Client: The target is the zinc-specific metallo-regulatory protein from Bacillota: MTVEQALQLLKEKGYKYTGKREEMVRIFAQEKRYMSAREMLSRMQEEYPALSFDTVYRNLTLFTDLNIVEVTELGGERKYRFRCSMDEHHHHLICLSCGKTRHIRSCPLDGMFGQPDGFRITDHKFEIYGYCSDCEESHV

The starting antibody Fv is: VH: DVQLQESGPSLVKPSQTLSLTCSVTGDSVADDLWSWIRKFPGNRLEYMGYVDEYGDLFYNPSLKSRISITRDTSKNQYYLDLNSVTTEDTATYYCANTFKGYWGQGTLVTVSA VL: DIVLTQSPATLSVTPGNSVSLSCRASQSVFDGLHWYQQKSHESPRLLIKYTTQLMSGIPSRFSGSGSGTDFTLSINSVETEDFGMYFCQQYSPSTITFGGGTKLEIK

This is the structural model for those sequences.
């Protein structure tokens, strides 16, 4: 997903362009990690000091429903990142400390179930959690 | 000092349009999200829809063919129109900003022949 | 649609005792669950936003917990002014729904 693709998708779905929506999308494109709504608010308040948490929350919910971002739960908190492919399913290694992600090139579950009788498989969820090398504890 | 006040008829006949006005003081209709919610007899709440600061609309899918929410930012008002009402539309209607916790007093509208 | 199921429908309690009210979502709403109180002949009153965030002016005996699909509103040492209806609510661009409510009444 690019910034331009995200803004075009919003337009196609009938949502108005705003500088706030563009800035949120640009922050996601720059960060390439899972971010909380509060982290996004903090970043957005540099340009929009009066921006409320509720406005950020509503736009993140919209972006999730439009598949502009994907959402996961880390430590009981909702976290968001830019969707990195147009494929409906993909998998990540997720750093528990900084939220940095790495793309898993293939789904390890593909082909495991075959085609079950009376059931059409449409999706699944599979993610791996750990710590990136930058966030591993160091000894002092 | 944010106040919301519903106004409109208390009685509407079946098949008519229910029209309500919300007058807002202490905040700007142009700058926030403003909602209509109703409470049926039996204490069931239904979120009807909103108009947001961008002018974007949300309508409850169960009402989408019948509901219209508009605003007049010069009067600092927003409006509900609900078409083709039946007795099942009898409820107390609230205007609100639910994210900030601002609610009007509510107005009972009875749909009766 | 995301259905919010509240239980019990009615909860009778002696003032001074503590209670818990349940709200269950038909699919994950993460932490996006809100709680309202409504007393007879009053407008709804927002108690808690985003599962745990107590609104200004709400007594500290109210608290929220949960995530995903299972949420709880807790009231420690219920007072007589706490009796009334309690609703949970969630927001999504595709649907915005309230739970069916729990009536808290004197035992």
């Amino acid at each position: 997903m690019t910034v331009e693709q995200a803004l075009q998708l919003l337009k196609e779905k009938g949502y108005k362009y705003t500088g706030k929506r563009e800035e949120m999308v640009r922050i996601f494109a720059q960060e390439k990690r899972y971010m909380s709504a509060r982290e996004m608010l903090s970043r957005m308040q540099e340009e929009y000091p009066a921006l409320s948490f509720d406005t950020v929350y509503r736009n993140l919910t919209l972006f999730t429903d439009l598949n502009i971002v994907e959402v996961t739960e880390l430590g009981g908190e909702r976290k968001y990142r830019f969707r990195c492919s147009m494929d409906e399913h993909h998998h990540h290694l997720i750093c528990l400390s900084c939220g940095k992600t790495r793309h898993i090139r293939s789904c390890p579950l593909d082909g495991m179930f075959g085609q079950p009788d009376g059931f059409r498989i449409t999706d699944h969820k599979f993610e791996i959690y750990g710590y990136c090398s930058d966030c591993e504890e160091s000894h002092v | 000092d944010v106040q919301l006040q519903e106004s409109g008829p208390s009685l509407v006949k079946p098949s008519q349009t229910l029209s309500l006005t919300c007058s807002v003081t202490g905040d700007s209709v142009a700058d926030d999200l403003w909602s209509w919610i109703r409470k049926f007899p039996g204490n069931r709440l239904e979120y009807m829809g909103y108009v947001d600061e961008y002018g974007d609309l949300f309508y409850n899918p169960s009402l989408k063919s019948r509901i219209s929410i508009t605003r007049d930012t010069s009067k600092n008002q927003y409006y509900l129109d609900l078409n083709s009402v039946t007795t099942e539309d009898t409820a107390t209607y609230y205007c609100a900003n639910t994210f900030k916790g601002y609610w009007g007093q509510g107005t009972l509208v009875t749909v009766s022949a | 649609d995301i259905v919010l199921t509240q239980s019990p429908a009615t909860l009778s309690v002696t003032p001074g005792n503590s209670v818990s009210l349940s709200c269950r979502a038909s699919q994950s709403v993460f932490d996006g669950l809100h709680w309202y109180q409504q007393k007879s002949h009053e407008s709804p009153r927002l108690l808690i936003k985003y599962t745990t965030q107590l609104m200004s002016g709400i007594p500290s005996r109210f608290s929220g917990s949960g995530s995903g699909t299972d949420f709880t509103l807790s009231i420690n040492s219920v007072e007589t002014e706490d009796f009334g209806m309690y609703f949970c609510q969630q927001y999504s661009p595709s649907t915005i729904t309230f739970g069916g409510g729990t009536k808290l009444e004197i035992k």

Consultant: All structures and outcomes here are computed predictions, untested by experiment.

Client: Numbering each chain sequentially, what does heavy Glu53Trp do?

Consultant: Heavy Glu53, in CDR-H2, forms a salt bridge with target Arg58. The mutation is predicted to be very harmful. No reliable binding geometry emerges, probably because a bulky, neutral ring cannot replace the charge pairing.

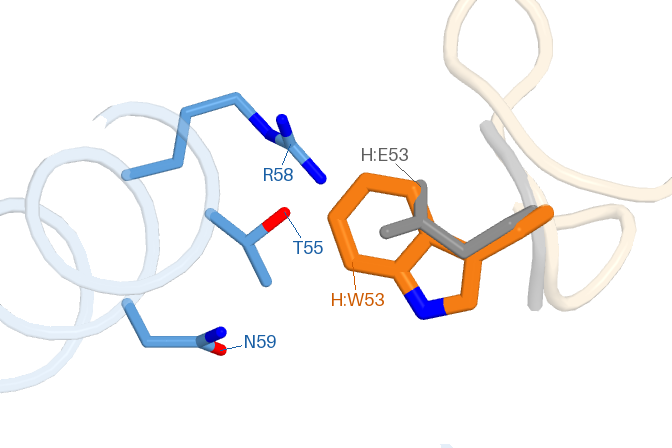
Heavy Glu53Trp overlaid on the incumbent, with the old side chain gray, the new one orange, and target Thr55, Arg58 and Asn59 blue. Each close-up shows one of several predicted models, with close polar atoms joined by dashes; the description keeps to bonds found in a majority of the models.

Client: And heavy Tyr54Trp, next door?

Consultant: The tyrosine rests against target Thr18 and Arg21, with a backbone hydrogen bond to Lys16. Predicted affinity is higher, making this variant the incumbent. Tryptophan loses that bond but also reaches target Lys20, Thr55 and Asn59, so it may fit this patch better than tyrosine.

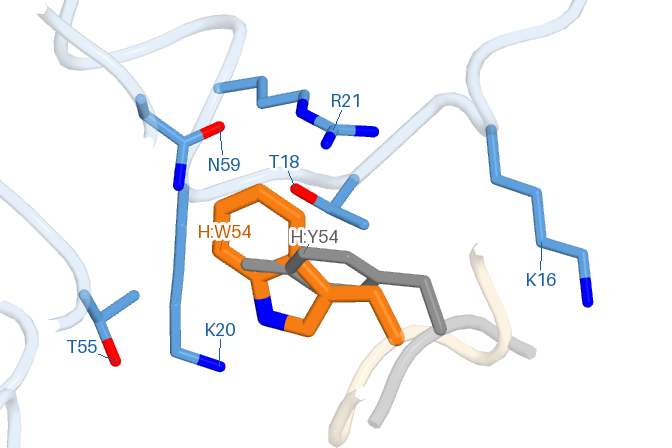
Heavy Tyr54Trp with target Lys16, Thr18, Lys20, Arg21, Thr55 and Asn59.

Client: What about heavy Asp52Pro?

Consultant: This CDR-H2 aspartate also pairs with target Arg58. The calculation strongly disfavors the mutation and cannot place the antibody with confidence. Proline removes the charge and may also distort the loop.

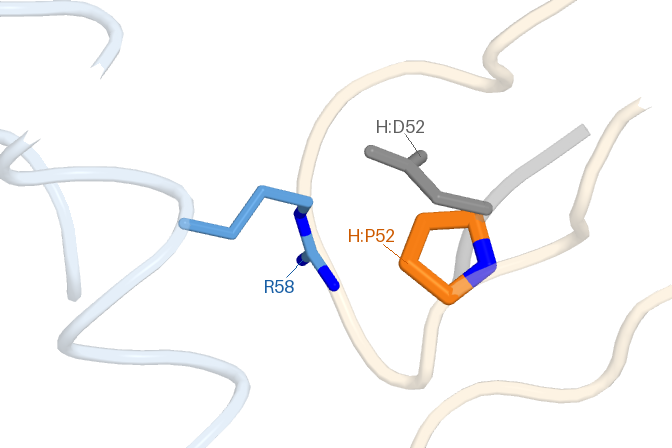
Heavy Asp52Pro beside target Arg58.

Client: How does light Ser92Asn fare?

Consultant: The serine, in CDR-L3, only grazes target Thr61. The mutation is predicted to be harmless, and the incumbent stays. Asparagine lies more fully against that threonine, without evident benefit.

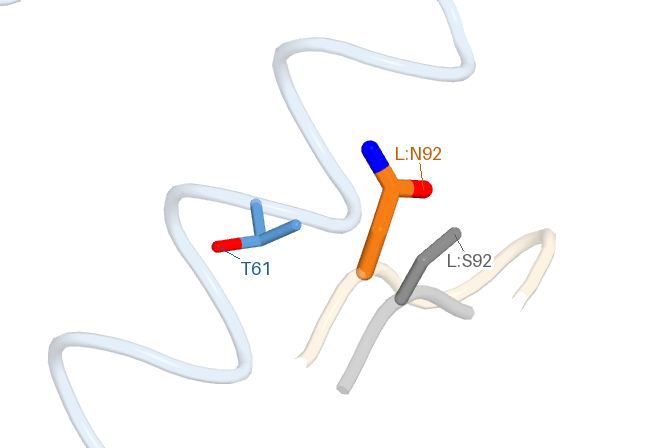
Light Ser92Asn beside target Thr61.

Client: What happens with heavy Trp54Asp/light Pro93Val?

Consultant: The tryptophan covers the target patch around Thr18 and Arg21, while the CDR-L3 proline meets target Thr61 and Asp65. The predicted effect is neutral, so neither mutation is kept. Aspartate touches target Thr18 and regains the backbone bond to Lys16, while valine only brushes the proline's partners. That bond might offset the lost packing, but the individual effects cannot be separated.

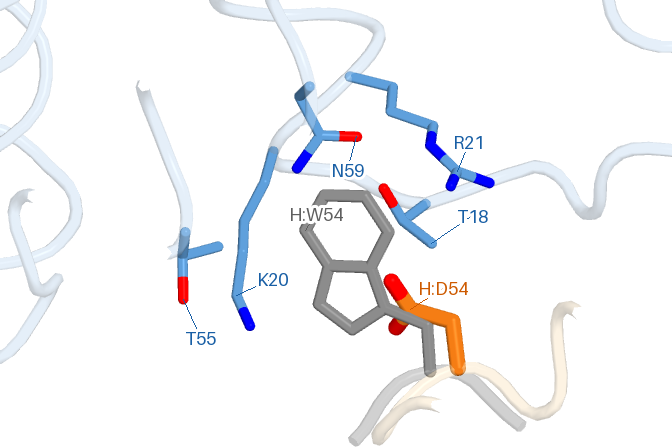
Heavy Trp54Asp with target Thr18, Lys20, Arg21, Thr55 and Asn59.

Client: And light Tyr50Asp?

Consultant: This CDR-L2 tyrosine lies against target Phe53 and Tyr57 and hydrogen-bonds to target Asp54. The mutation is computed to be highly unfavorable, leaving no dependable complex. Aspartate likely sacrifices the aromatic packing while bringing two negative charges together.

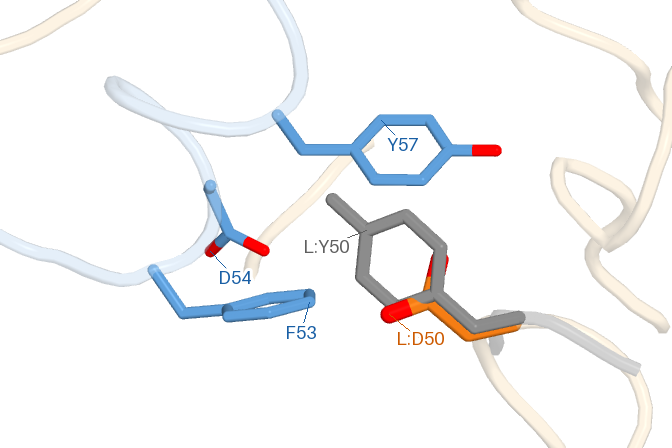
Light Tyr50Asp overlaid on the incumbent, with target Phe53, Asp54 and Tyr57.

Client: What of heavy Asp56Tyr/light Tyr50Val?

Consultant: Heavy Asp56, in CDR-H2, forms a salt bridge with target Arg21 and a hydrogen bond to the backbone of target Lys16. Light Tyr50 engages target Phe53, Asp54 and Tyr57. Predicted affinity is far lower, and the binding arrangement becomes uncertain. Losing either the charge pair or the aromatic contact could account for it.

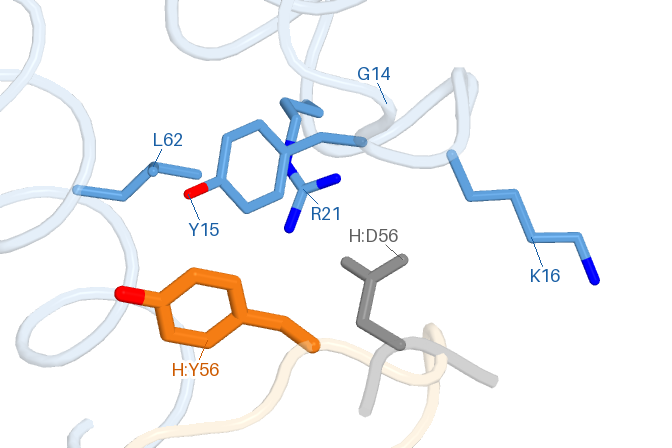
Heavy Asp56Tyr with target Tyr15, Lys16, Arg21 and Leu62.

Client: How about heavy Trp54Phe?

Consultant: The tryptophan contacts target Thr18, Lys20, Arg21, Thr55 and Asn59. Predicted affinity is essentially unchanged, so the incumbent remains. Phenylalanine retains target Thr18, Arg21 and Thr55, suggesting that a smaller ring suffices.

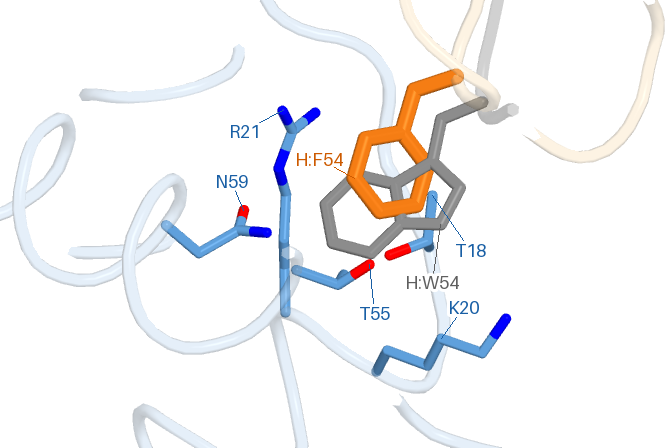
Heavy Trp54Phe with target Thr18, Lys20, Arg21, Thr55 and Asn59.

Client: And heavy Asp56Leu/light Asp31Ser?

Consultant: Heavy Asp56 holds target Arg21 and the Lys16 backbone, while light Asp31, in CDR-L1, hydrogen-bonds to target Tyr57. The predicted effect is strongly negative, with no settled placement. Leucine cannot reproduce aspartate's polar interactions, a plausible cause, although the serine may contribute.

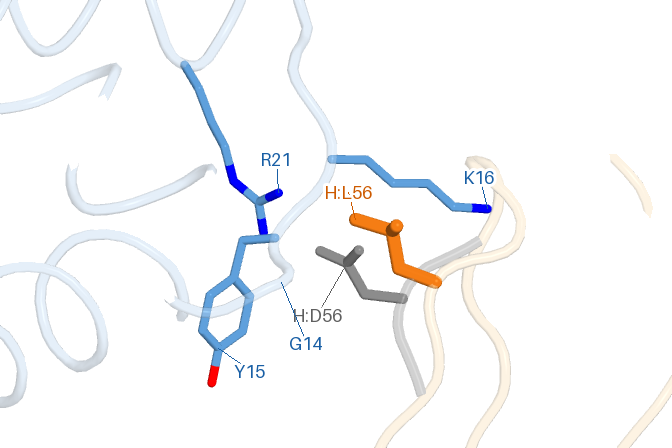
Heavy Asp56Leu overlaid on the incumbent, with target Tyr15, Lys16 and Arg21.

Client: What does heavy Trp54Phe/light Tyr91Phe do?

Consultant: The tryptophan occupies the target's Thr18 patch, and light Tyr91, in CDR-L3, leans on target Arg58. This pair is favored by the calculation and becomes the incumbent. Both phenylalanines keep their predecessors' partners. Since heavy Trp54Phe alone is neutral, the gain probably comes from light Tyr91Phe. Shedding a hydroxyl may make the ring easier to bury, though the contacts themselves offer no explanation.

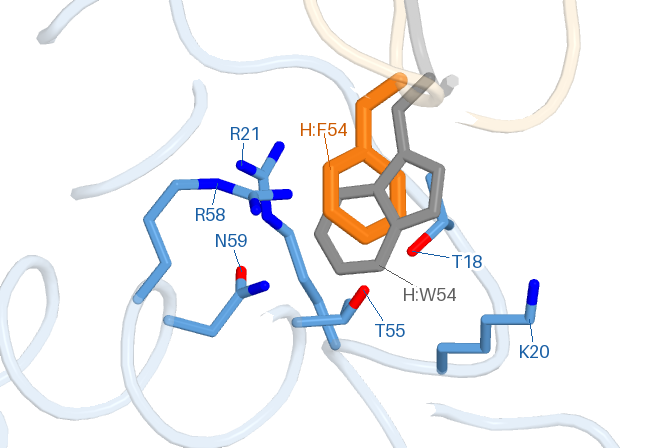
Heavy Trp54Phe with target Thr18, Lys20, Arg21, Thr55, Arg58 and Asn59.

Client: What about heavy Asp56Val/heavy Phe99Lys?

Consultant: The aspartate still engages target Lys16 and Arg21, and the CDR-H3 phenylalanine sits against target Asp54. Together the mutations are predicted to be very harmful. No trustworthy interface appears, perhaps because removing an acid and adding a base suits this arginine-bearing surface poorly.

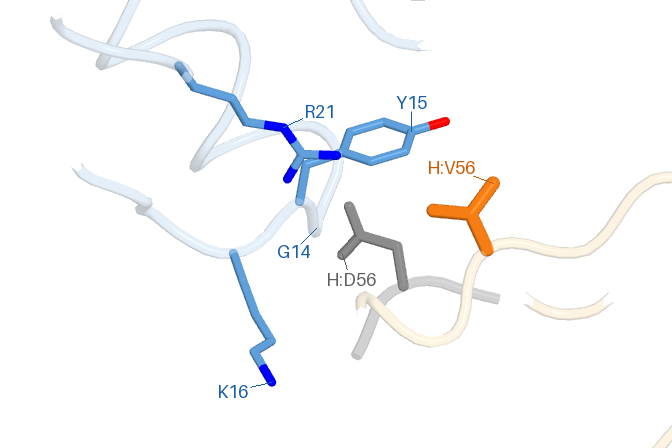
Heavy Asp56Val with target Gly14, Tyr15, Lys16 and Arg21.

Client: And heavy Tyr50Ile/light Ser94Gly?

Consultant: These sit in CDR-H2 and CDR-L3, and neither touches the target consistently. The variant is computed to be highly unfavorable, with no clear binding mode. Direct contacts do not explain this; either residue might support the shape of the loops.

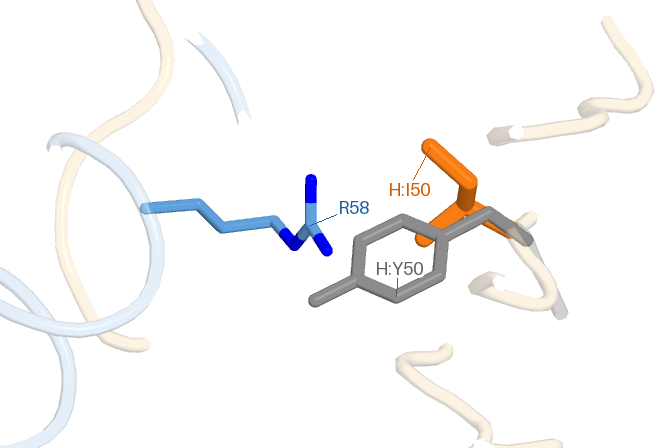
Heavy Tyr50Ile overlaid on the incumbent, with target Arg58.

Client: How does heavy Phe54Tyr/light Phe30Tyr fare?

Consultant: Heavy Phe54 spans target Thr18, Lys20, Arg21, Thr55 and Asn59, while light Phe30, in CDR-L1, meets target Arg78. Predicted affinity is lower. Light Tyr30 adds target Val71, but heavy Tyr54 keeps only target Thr18, and heavy Asp56 loses its bond to the target's Lys16 backbone. A poorly accommodated hydroxyl at heavy position 54 would fit the earlier results, although this variant does not isolate it.

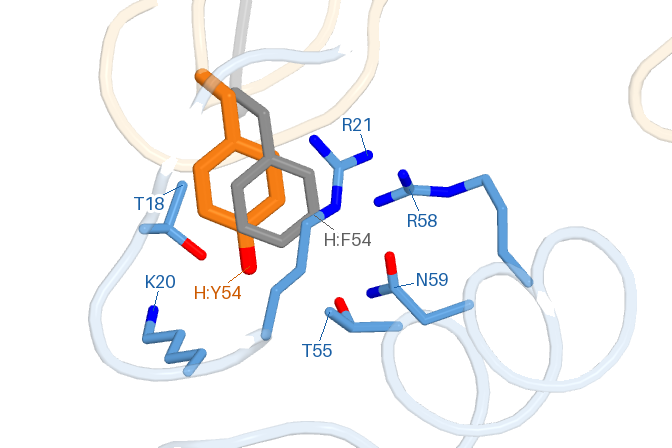
Heavy Phe54Tyr with target Thr18, Lys20, Arg21, Thr55, Arg58 and Asn59.

Client: What happens with heavy Glu53Arg/light Gly32Thr?

Consultant: The glutamate pairs with target Arg58 and hydrogen-bonds to target Thr55, while the CDR-L1 glycine skims target Tyr57. The calculation heavily disfavors the variant and leaves its placement unresolved. The new arginine probably repels target Arg58, and threonine may crowd the space around the former glycine.

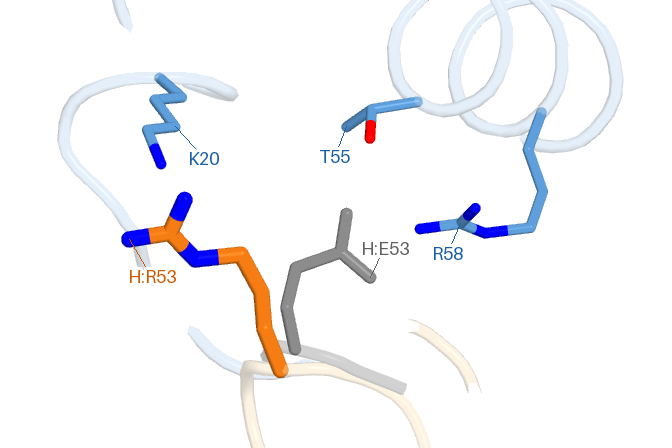
Heavy Glu53Arg overlaid on the incumbent, with target Lys20, Thr55 and Arg58.

Client: And heavy Phe99Ile/light Asp31His?

Consultant: The phenylalanine contacts target Asp54, and the aspartate hydrogen-bonds to target Tyr57. The predicted effect is sharply negative, with no convincing complex. Losing the flat ring or replacing the small acid with histidine could each disturb the fit.

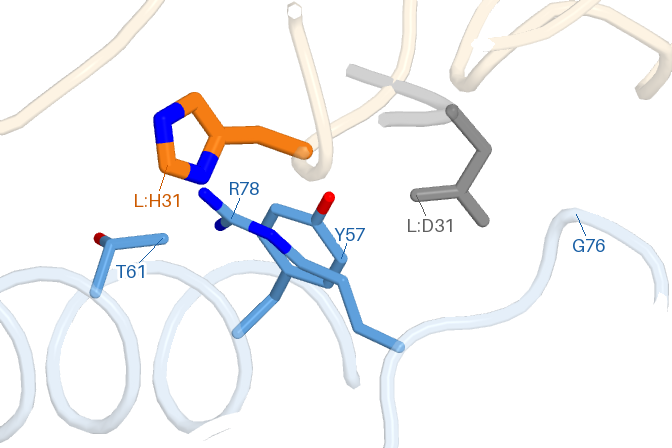
Light Asp31His overlaid on the incumbent, with target Tyr57, Thr61, Gly76 and Arg78.

Client: What of light Ser28Gln/light Tyr50Arg?

Consultant: The CDR-L1 serine has no lasting target contact, whereas the tyrosine engages target Phe53, Asp54 and Tyr57. Predicted affinity is much lower, and the docking is unreliable. Arginine could in principle pair with target Asp54, but the other replacements of light Tyr50 suggest that the tyrosine's own fit matters more.

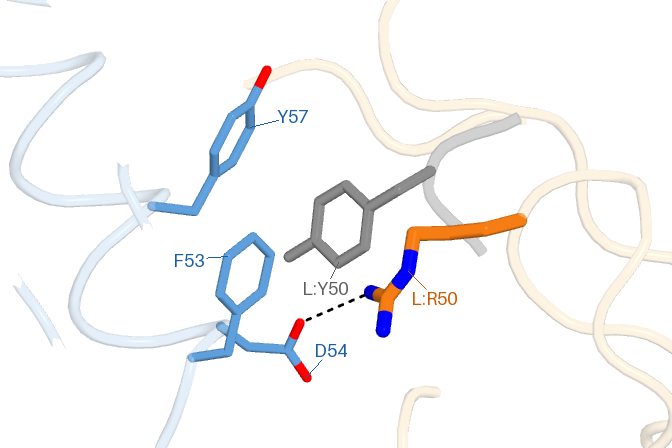
Light Tyr50Arg with target Phe53, Asp54 and Tyr57.

Client: How about heavy Leu33Pro/heavy Phe54Trp?

Consultant: The CDR-H1 leucine rests on target Arg58, and the phenylalanine covers the target's Thr18 patch. The pair is predicted to be helpful and becomes the incumbent. Proline keeps the Arg58 contact, while tryptophan trades target Lys20 for Lys16. Heavy Asp56 gains packing and a salt bridge with target Lys16, and heavy Asp52 switches from target Arg58 to Arg21. Light Asp31 loses its bond to target Tyr57, and light Pro93 its contact with target Asp65. The mutations may jointly settle CDR-H2 into better charge pairing, but neither can take sole credit.

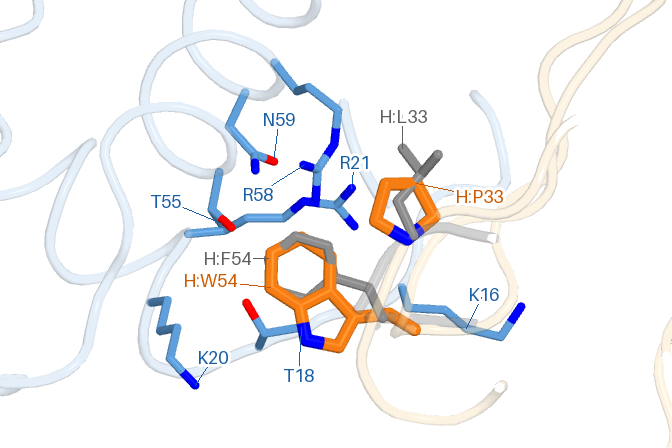
Heavy Leu33Pro/heavy Phe54Trp with target Lys16, Thr18, Lys20, Arg21, Thr55, Arg58 and Asn59.

Client: Which design is best overall?

Consultant: The one carrying heavy Leu33Pro/heavy Tyr54Trp/light Tyr91Phe. It is computed to be far more favorable than the start, with moderate confidence in its interface: VH: DVQLQESGPSLVKPSQTLSLTCSVTGDSVADDPWSWIRKFPGNRLEYMGYVDEWGDLFYNPSLKSRISITRDTSKNQYYLDLNSVTTEDTATYYCANTFKGYWGQGTLVTVSA VL: DIVLTQSPATLSVTPGNSVSLSCRASQSVFDGLHWYQQKSHESPRLLIKYTTQLMSGIPSRFSGSGSGTDFTLSINSVETEDFGMYFCQQFSPSTITFGGGTKLEIK

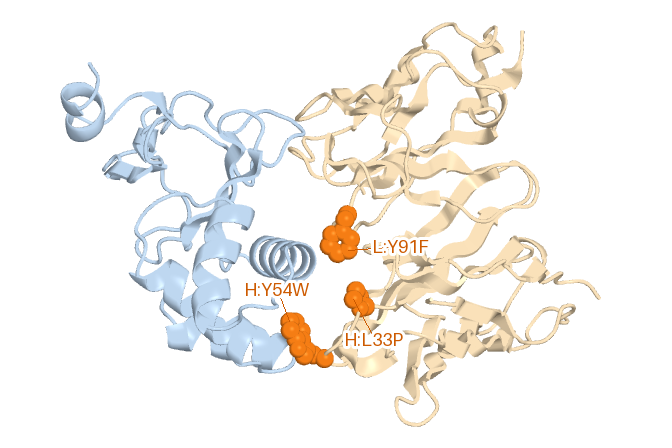
The final complex, with the target pale blue, the binder pale orange, and side chains that differ from the start as orange spheres.

Client: So what does this target want from a binder?

Consultant: The predictions favor acids at heavy positions 52, 53 and 56, facing target Lys16, Arg21 and Arg58. They prefer tryptophan or phenylalanine to tyrosine at heavy 54, though aspartate is tolerated in one pairing, and they favor proline at heavy 33 alongside the tryptophan. In the light chain, they favor Tyr50 against target Phe53, Asp54 and Tyr57, and phenylalanine at 91 against target Tyr57, Arg58 and Thr61.

They argue against neutralizing or reversing those heavy-chain acids, or replacing light Tyr50. Heavy Tyr50 and Phe99 and light Asp31, Gly32 and Ser94 also seem safest left alone, although that evidence comes only from paired mutations.